The target was a DUF4365 domain-containing protein from Bacteria, and the binder was a minibinder of 77 residues. Nothing here was measured in a lab: the structures are modelled, and each swap's effect was judged by how well a structure prediction model rated the resulting interface.

Target sequence: MDDLTEEANPHFIHSTLRERIVEHVFVGEALRRLWQLGVTDVEVLRSEFDAGGYDLVMAQGRVTRHIQFKTKVVGGKTDEVKVSLKLMDKPSGCVVWIVVTPDLLFDHFLWFGAGPGEPLPDISAFAVARHSKGTAQGEKNARPGHRKVRITRFEQVSTLDAILLRLFGDLANAKGA

Starting binder sequence: NIREQLREHLRETLPFIEGFLREVERQIEKLEAALARPGVSDAKRDKIRSLLDWFRRIRRILERLRDISEAWLAEVQ

Predicted complex (target, then binder):
Amino acid sequence: MDDLTEEANPHFIHSTLRERIVEHVFVGEALRRLWQLGVTDVEVLRSEFDAGGYDLVMAQGRVTRHIQFKTKVVGGKTDEVKVSLKLMDKPSGCVVWIVVTPDLLFDHFLWFGAGPGEPLPDISAFAVARHSKGTAQGEKNARPGHRKVRITRFEQVSTLDAILLRLFGDLANAKGA
Amino acid sequence: NIREQLREHLRETLPFIEGFLREVERQIEKLEAALARPGVSDAKRDKIRSLLDWFRRIRRILERLRDISEAWLAEVQ
Repeated sequence: MDDLTEEANPHFIHSTLRERIVEHVFVGEALRRLWQLGVTDVEVLRSEFDAGGYDLVMAQGRVTRHIQFKTKVVGGKTDEVKVSLKLMDKPSGCVVWIVVTPDLLFDHFLWFGAGPGEPLPDISAFAVARHSKGTAQGEKNARPGHRKVRITRFEQVSTLDAILLRLFGDLANAKGA
Repeated sequence: NIREQLREHLRETLPFIEGFLREVERQIEKLEAALARPGVSDAKRDKIRSLLDWFRRIRRILERLRDISEAWLAEVQ
């Protein structure tokens, strides 16, 4: 009987590792940076359930962000992501697309979101995402609760400090308030 | 307390990295054993070596991230 794993596909394993470990590293780096900056009023809540199209809640002071993470390798061909309409219903939803080198060093970030305290920009008119084939329900291939968000909708952000600025606003003012 | 948030996060990150490291090491051992088998064609040997290079690179990356996370956990303790 042949090994069904077929000599472990390095692209699949690397992609799975990339997505999950990169998110863990980003959150660790973000918390450590906020600590270095003297920010003390930070909470992190991980979603362990389908909680509406996000991976994580980070709150700093009165700013609460519902964050959907995405990951890609610099130079990769991926040019869109699937985003749940439920993320629009959060007070300040956003998408952070983390772009890494092949060695998983942060290269830059792609930001899709509004200002702190403002909800995700409206994606309801974007192209509808699709289900995988062979659905048990035999419905259309559409996934009506999700939209495709093209990479051209994202703002390129060069540094962790700049992404923290998008997430929480000017931290010097927040600390001094 | 941001220190407590960071500490808790790192305590979740480290077992996650270590679990991935164990899986990567298992794959390396499997591929090394496959490479040692007699009768494997040169083309298949080259493919196995390419996969080994990938997994060994991933292992080095994970070891670096584990070491950094351990250092940060010690710092924030």

In the starting model, two long binder helices lay side by side on the target. On helix 1, the binder's I2 and L6 sat among target residues L31, L34, W35 and V42, while F16 and F20 reached the target helix carrying L17, R20, I21 and H24. On helix 2, the binder's W54 and F55 met the target's P10, I13 and H14, I61 lay on the loop at D103 and L104, and W72 and E75 returned to R32. Charge pairs framed this greasy core, among them binder R57 with target D103 and binder E75 with target R32. Each trial below changed the running best, the highest-ranked design up to that point.

### Trial 1: I58M and V76A

I58M and V76A, both on helix 2, together ranked better than the start and became the running best. Binder I58 had packed against target H14; M58 held no lasting contact. V76 had rested on target W35, and the smaller A76 still did. Elsewhere, binder T13 now packed on target H24, and binder K44 formed a salt bridge, a pairing of opposite charges, with target D2. These contacts don't settle which change mattered.

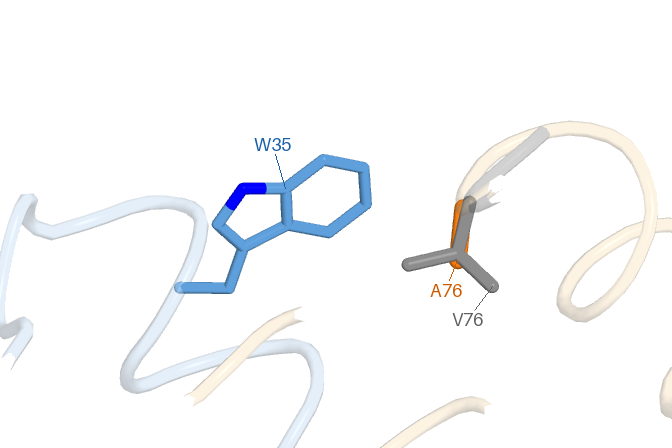
V76A beside target residue W35, with the old side chain in gray, the new one in orange and the target in blue. Here and below, any dashes link polar atoms that lie close in one sampled model; the text goes by what most predictions agree on, which may be fewer bonds.

### Trial 2: F16D and F55V

The next pair, F16D on helix 1 and F55V on helix 2, ranked level with the running best, which stayed in place. Binder F16 had packed on target R20, I21 and H24. D16 gave up most of that surface but paired with R20 and hydrogen-bonded to H24. V55 lost F55's packing on target A8 and I13, keeping only a faint touch on P10. Perhaps the negative charge of D16, set against positive R20, made up for some of the lost packing.

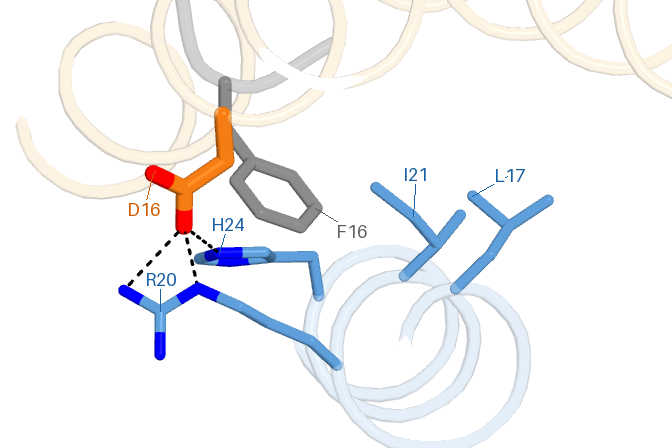
F16D with target residues L17, R20, I21 and H24.

### Trial 3: F55Q and W72F

F55Q and W72F, both on helix 2, ranked far worse together, so neither was kept. In the running best, binder F55 packed on target A8 and I13, and W72 covered G28, E29 and R32. The model could not place either new side chain reliably, so the contacts cannot explain the drop. Nor can the two swaps be told apart, though F55V had been tolerated in the previous trial.

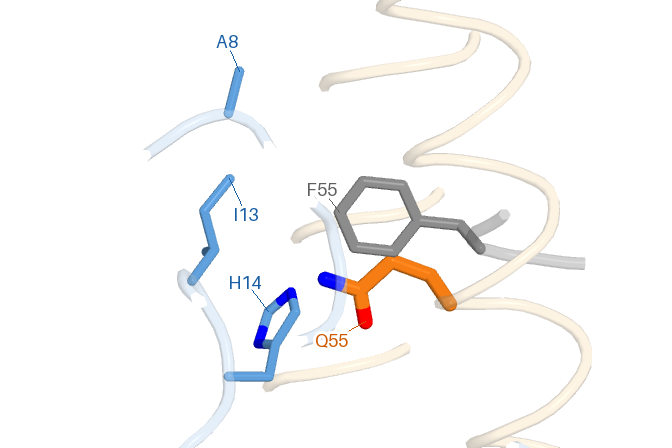
F55Q with target residues A8, I13 and H14.

### Trial 4: K30R and R57K

With K30R on helix 1 and R57K on helix 2, the predicted rank hardly moved, and the running best stood. Binder K30 had lain against target L4; R30 instead formed a salt bridge with target E7. K57 kept R57's salt bridge with target D103. Both swaps exchanged one positive side chain for another, which probably explains why so little changed.

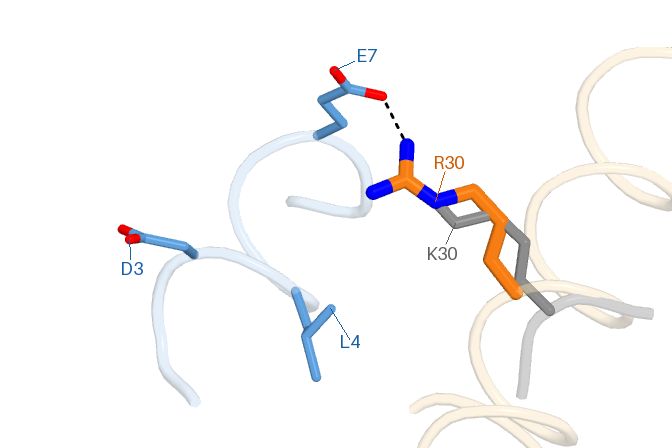
K30R with target residues D3, L4 and E7.

### Trial 5: E12Q, K44F, I61H and A76F

This trial combined E12Q on helix 1 with K44F, I61H and A76F on helix 2, and it ranked far worse. The running best was unchanged. Before the swaps, binder E12 paired with target R46, K44 paired with D2, I61 packed on D103 and L104, and A76 sat against W35. None of the replacements had a dependable modelled position, so the contacts offer no explanation, and four simultaneous swaps leave the blame unassigned.

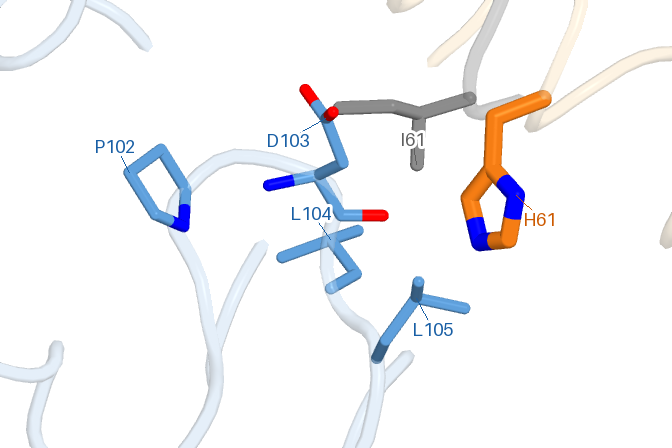
I61H with target residues P102, D103, L104 and L105.

### Trial 6: K44R and L51E

K44R and L51E, both on helix 2, came out about even with the running best and were not carried forward. R44 lost K44's contact and salt bridge with target D2. Binder L51 had packed on target T5 and P10; E51 kept P10 and added a hydrogen bond to H14. That new polar contact may have offset some of the losses, which also included binder L6 against G28 and W54 against I13.

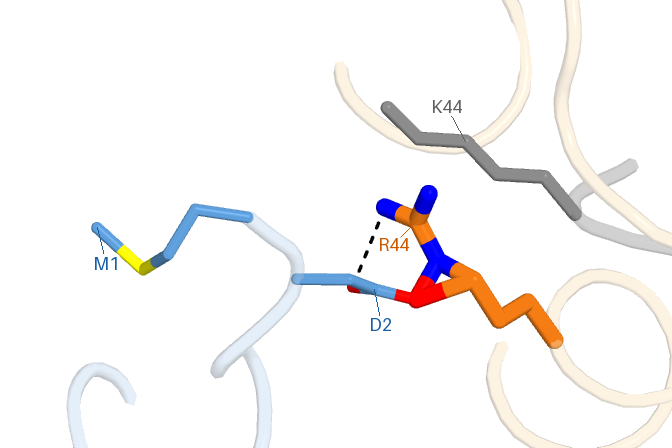
K44R with target residues M1 and D2.

### Trial 7: I2V and Q5E

I2V and Q5E, near the start of helix 1, made no real difference to the rank, so the running best remained. V2 kept I2's packing on target L34, W35 and V42 but dropped V39 and T40. E5 preserved Q5's hydrogen bond to the backbone of target V44 and lay against L31 and E43. Valine is slightly smaller than isoleucine but just as greasy, which may be why the swap was tolerated. Binder K44 again lost its bridge to D2, with no visible penalty.

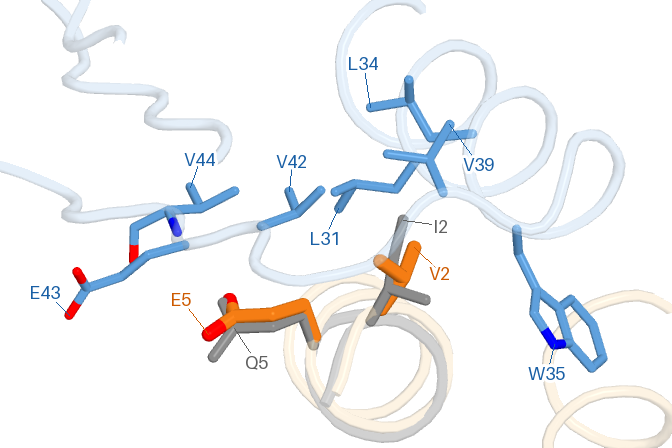
I2V and Q5E with target residues L31, L34, W35, V39, V42, E43 and V44.

### Trial 8: L6A and R37K

L6A on helix 1, tried with R37K in the loop between the helices, ranked far worse and was dropped. Binder L6 had filled a patch formed by target G28, L31, R32 and W35; A6 kept only a weak contact with L31. K37 also lost R37's contact with target M1. Alanine is probably too small to cover the patch that leucine covered, although the paired swap means L6A was not tested alone.

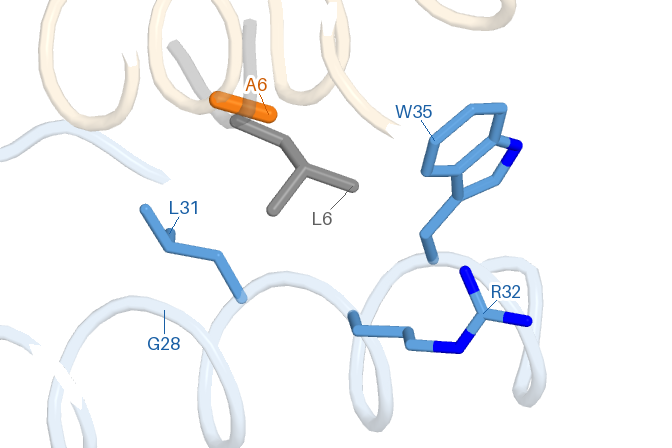
L6A with target residues G28, L31, R32 and W35.

### Trial 9: K47Q and F55W

K47Q and F55W, both on helix 2, matched the running best without displacing it. K47 had made only a faint contact with target T5, and Q47 made none that lasted. W55 retained F55's packing on target A8 and I13 and added a hydrogen bond to the backbone of A8. One large aromatic side chain replaced another here, which likely explains the steady rank.

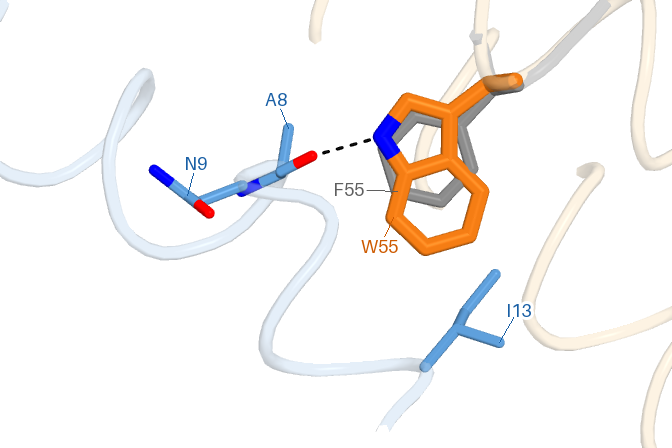
F55W with target residues A8, N9 and I13.

### Trial 10: E12K, F16L, F20P and L65Q

E12K, F16L and F20P on helix 1, with L65Q on helix 2, ranked far worse as a set and were discarded. K12 placed a positive charge near target R46, where E12 had formed a salt bridge. L16 held only a trace of contact with R20, P20 kept L17 but lost I21, and Q65 still packed on V25. Repulsion between K12 and R46 is one plausible contributor, but no single swap can be held responsible.

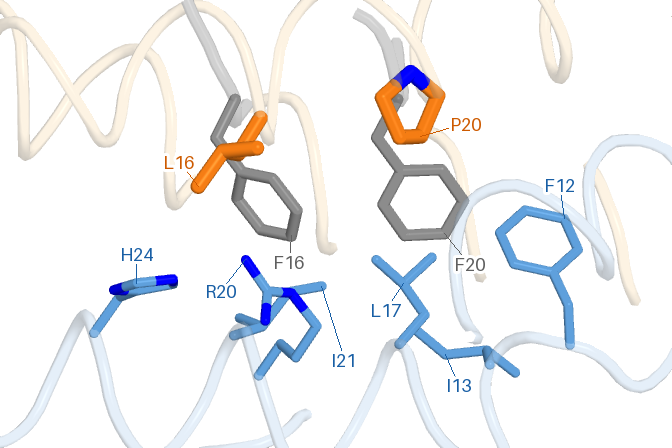
F16L and F20P with target residues F12, I13, L17, R20, I21 and H24.

### Trial 11: E12P, R37E, F55I and W72S

E12P on helix 1, R37E in the loop, and F55I and W72S on helix 2 also ranked far worse together, leaving the running best as it was. The swaps replaced the E12 pairing with target R46, the R37 contact with M1, the F55 packing on A8 and I13, and the W72 packing on G28, E29 and R32. The new side chains had no reliable modelled positions. Serine is small and polar, so it probably could not stand in for tryptophan's broad aromatic surface, but that swap was never isolated.

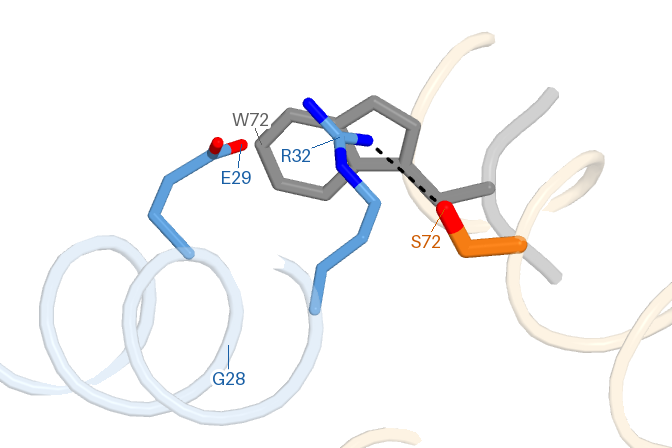
W72S with target residues G28, E29 and R32.

### Trial 12: F16L and L51D

F16L on helix 1 and L51D on helix 2 ranked better, and the pair became the new running best. This time L16 kept all of F16's contacts with target R20, I21 and H24. D51 lost L51's contact with T5 and only grazed P10. Nearby, binder F20 gained packing on target L4 and R20, and E23 gained L4. Leucine's smaller greasy side chain seems to suit this surface in this setting, but L51D came with it, so the credit is shared.

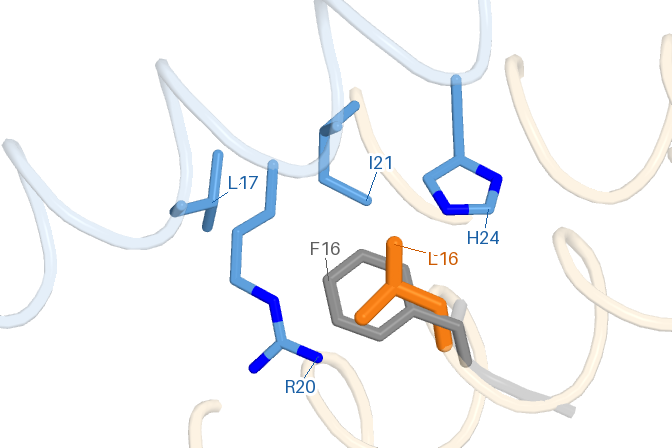
F16L with target residues L17, R20, I21 and H24.

### Trial 13: I2V, H9Q, P15A and R57F

I2V, H9Q and P15A on helix 1, with R57F on helix 2, ranked better as a group and became the running best. V2 kept target W35, T40 and V42, along with a backbone-to-backbone hydrogen bond to T40. Q9 gave up H9's hydrogen bond to the backbone of G28 but gained one to R46, and still bonded to H24. Position 15 touched nothing before or after. F57 traded R57's salt bridge with D103 for packing on P102 and D103. An aromatic ring against proline may be favorable, but the gain cannot be divided among four swaps.

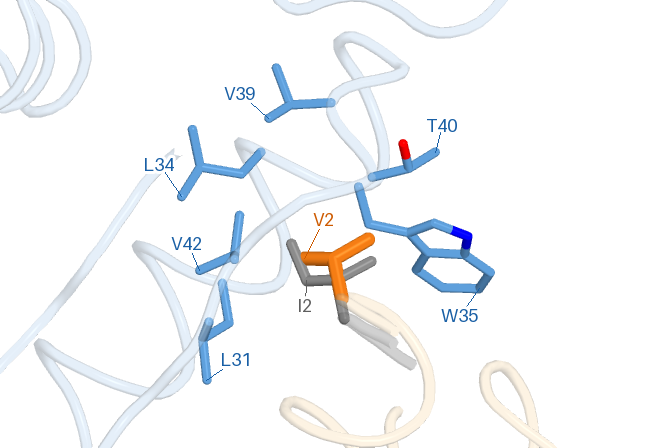
I2V with target residues L31, L34, W35, V39, T40 and V42.

### Trial 14: N1A, L16N, W54L and I61M

N1A at the binder's start, L16N on helix 1, and W54L and I61M on helix 2 ranked worse together and were not kept. A1 lost N1's hydrogen bond to the backbone of target V42. N16 kept only a hydrogen bond to H24. L54 exchanged W54's contacts with H14 for packing on P10 and H11, while M61 kept D103 and L104 and added L17. Asparagine has neither leucine's greasy surface nor the charge that let D16 pair with R20, which may be part of the problem.

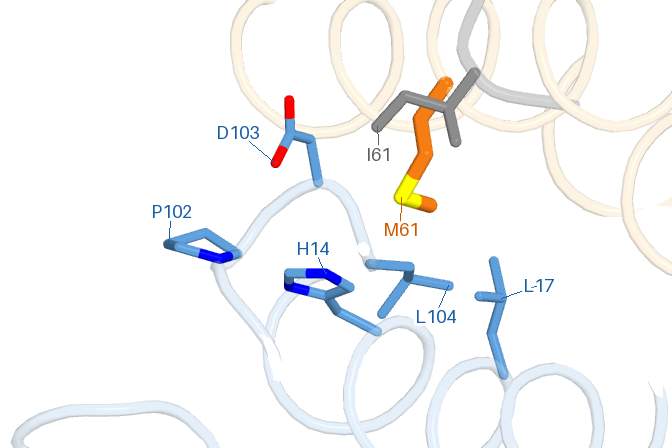
I61M with target residues H14, L17, P102, D103 and L104.

### Trial 15: R3Y and L62F

R3Y on helix 1 and L62F on helix 2 ranked worse, so the running best survived. Y3 still packed on target W35, as R3 had, and F62 still packed on L17 and I21. The only listed loss was binder M58's contact with L17, too little to explain the result with any confidence.

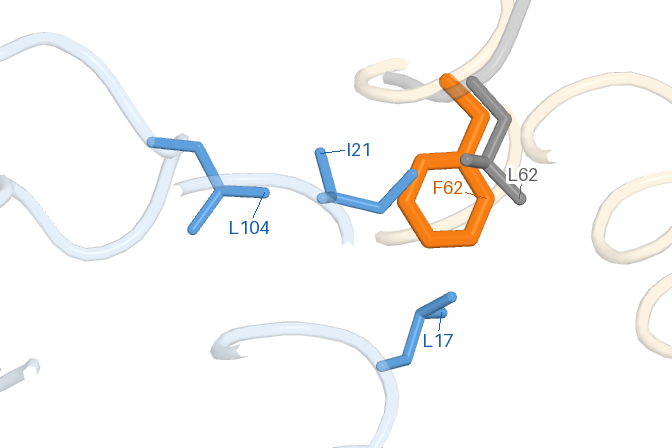
L62F with target residues L17, I21 and L104.

### The final design

The overall best was the design from trial 13. It carried I2V, H9Q, F16L, P15A, L51D, R57F, I58M and V76A, and was predicted to be far better than the start.

Final binder sequence: NVREQLREQLRETLALIEGFLREVERQIEKLEAALARPGVSDAKRDKIRSDLDWFRFMRRILERLRDISEAWLAEAQ

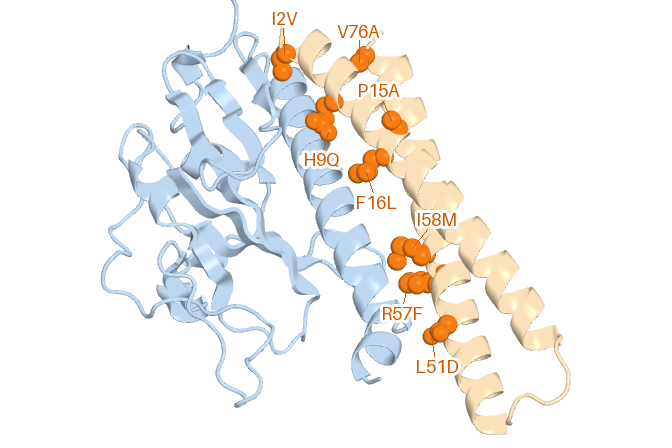
The whole final complex, with the target in pale blue, the binder in pale orange and the side chains that differ from the start as orange spheres.

### What this target wants from a binder

The predictions favor a greasy stripe along helix 1. Position 2 suits a branched greasy side chain near target W35 and V42, and position 6 appears to need leucine's bulk against L31 and W35. Position 16 accepted leucine in the best design, but leucine also appeared in a failed group, so its neighbors matter.

On helix 2, position 55 tolerated phenylalanine, valine and tryptophan, while position 57 worked with a positive charge facing D103 or with phenylalanine against P102. Keeping W72 over E29 and R32 looks prudent: both trials that replaced it ranked far worse, though each also changed F55. Small alanine at position 76 appeared in every improved design, whereas phenylalanine there came with a large drop.

Among polar contacts, E12 facing R46 deserves protection, since all three trials that replaced it fell sharply, always alongside other swaps. The bridge from K44 to D2 seems dispensable. The predictions give reason to avoid a positive charge near R46, a shrunken side chain at position 6, and asparagine at position 16. Because most swaps were tested in company, these are leads to test one at a time.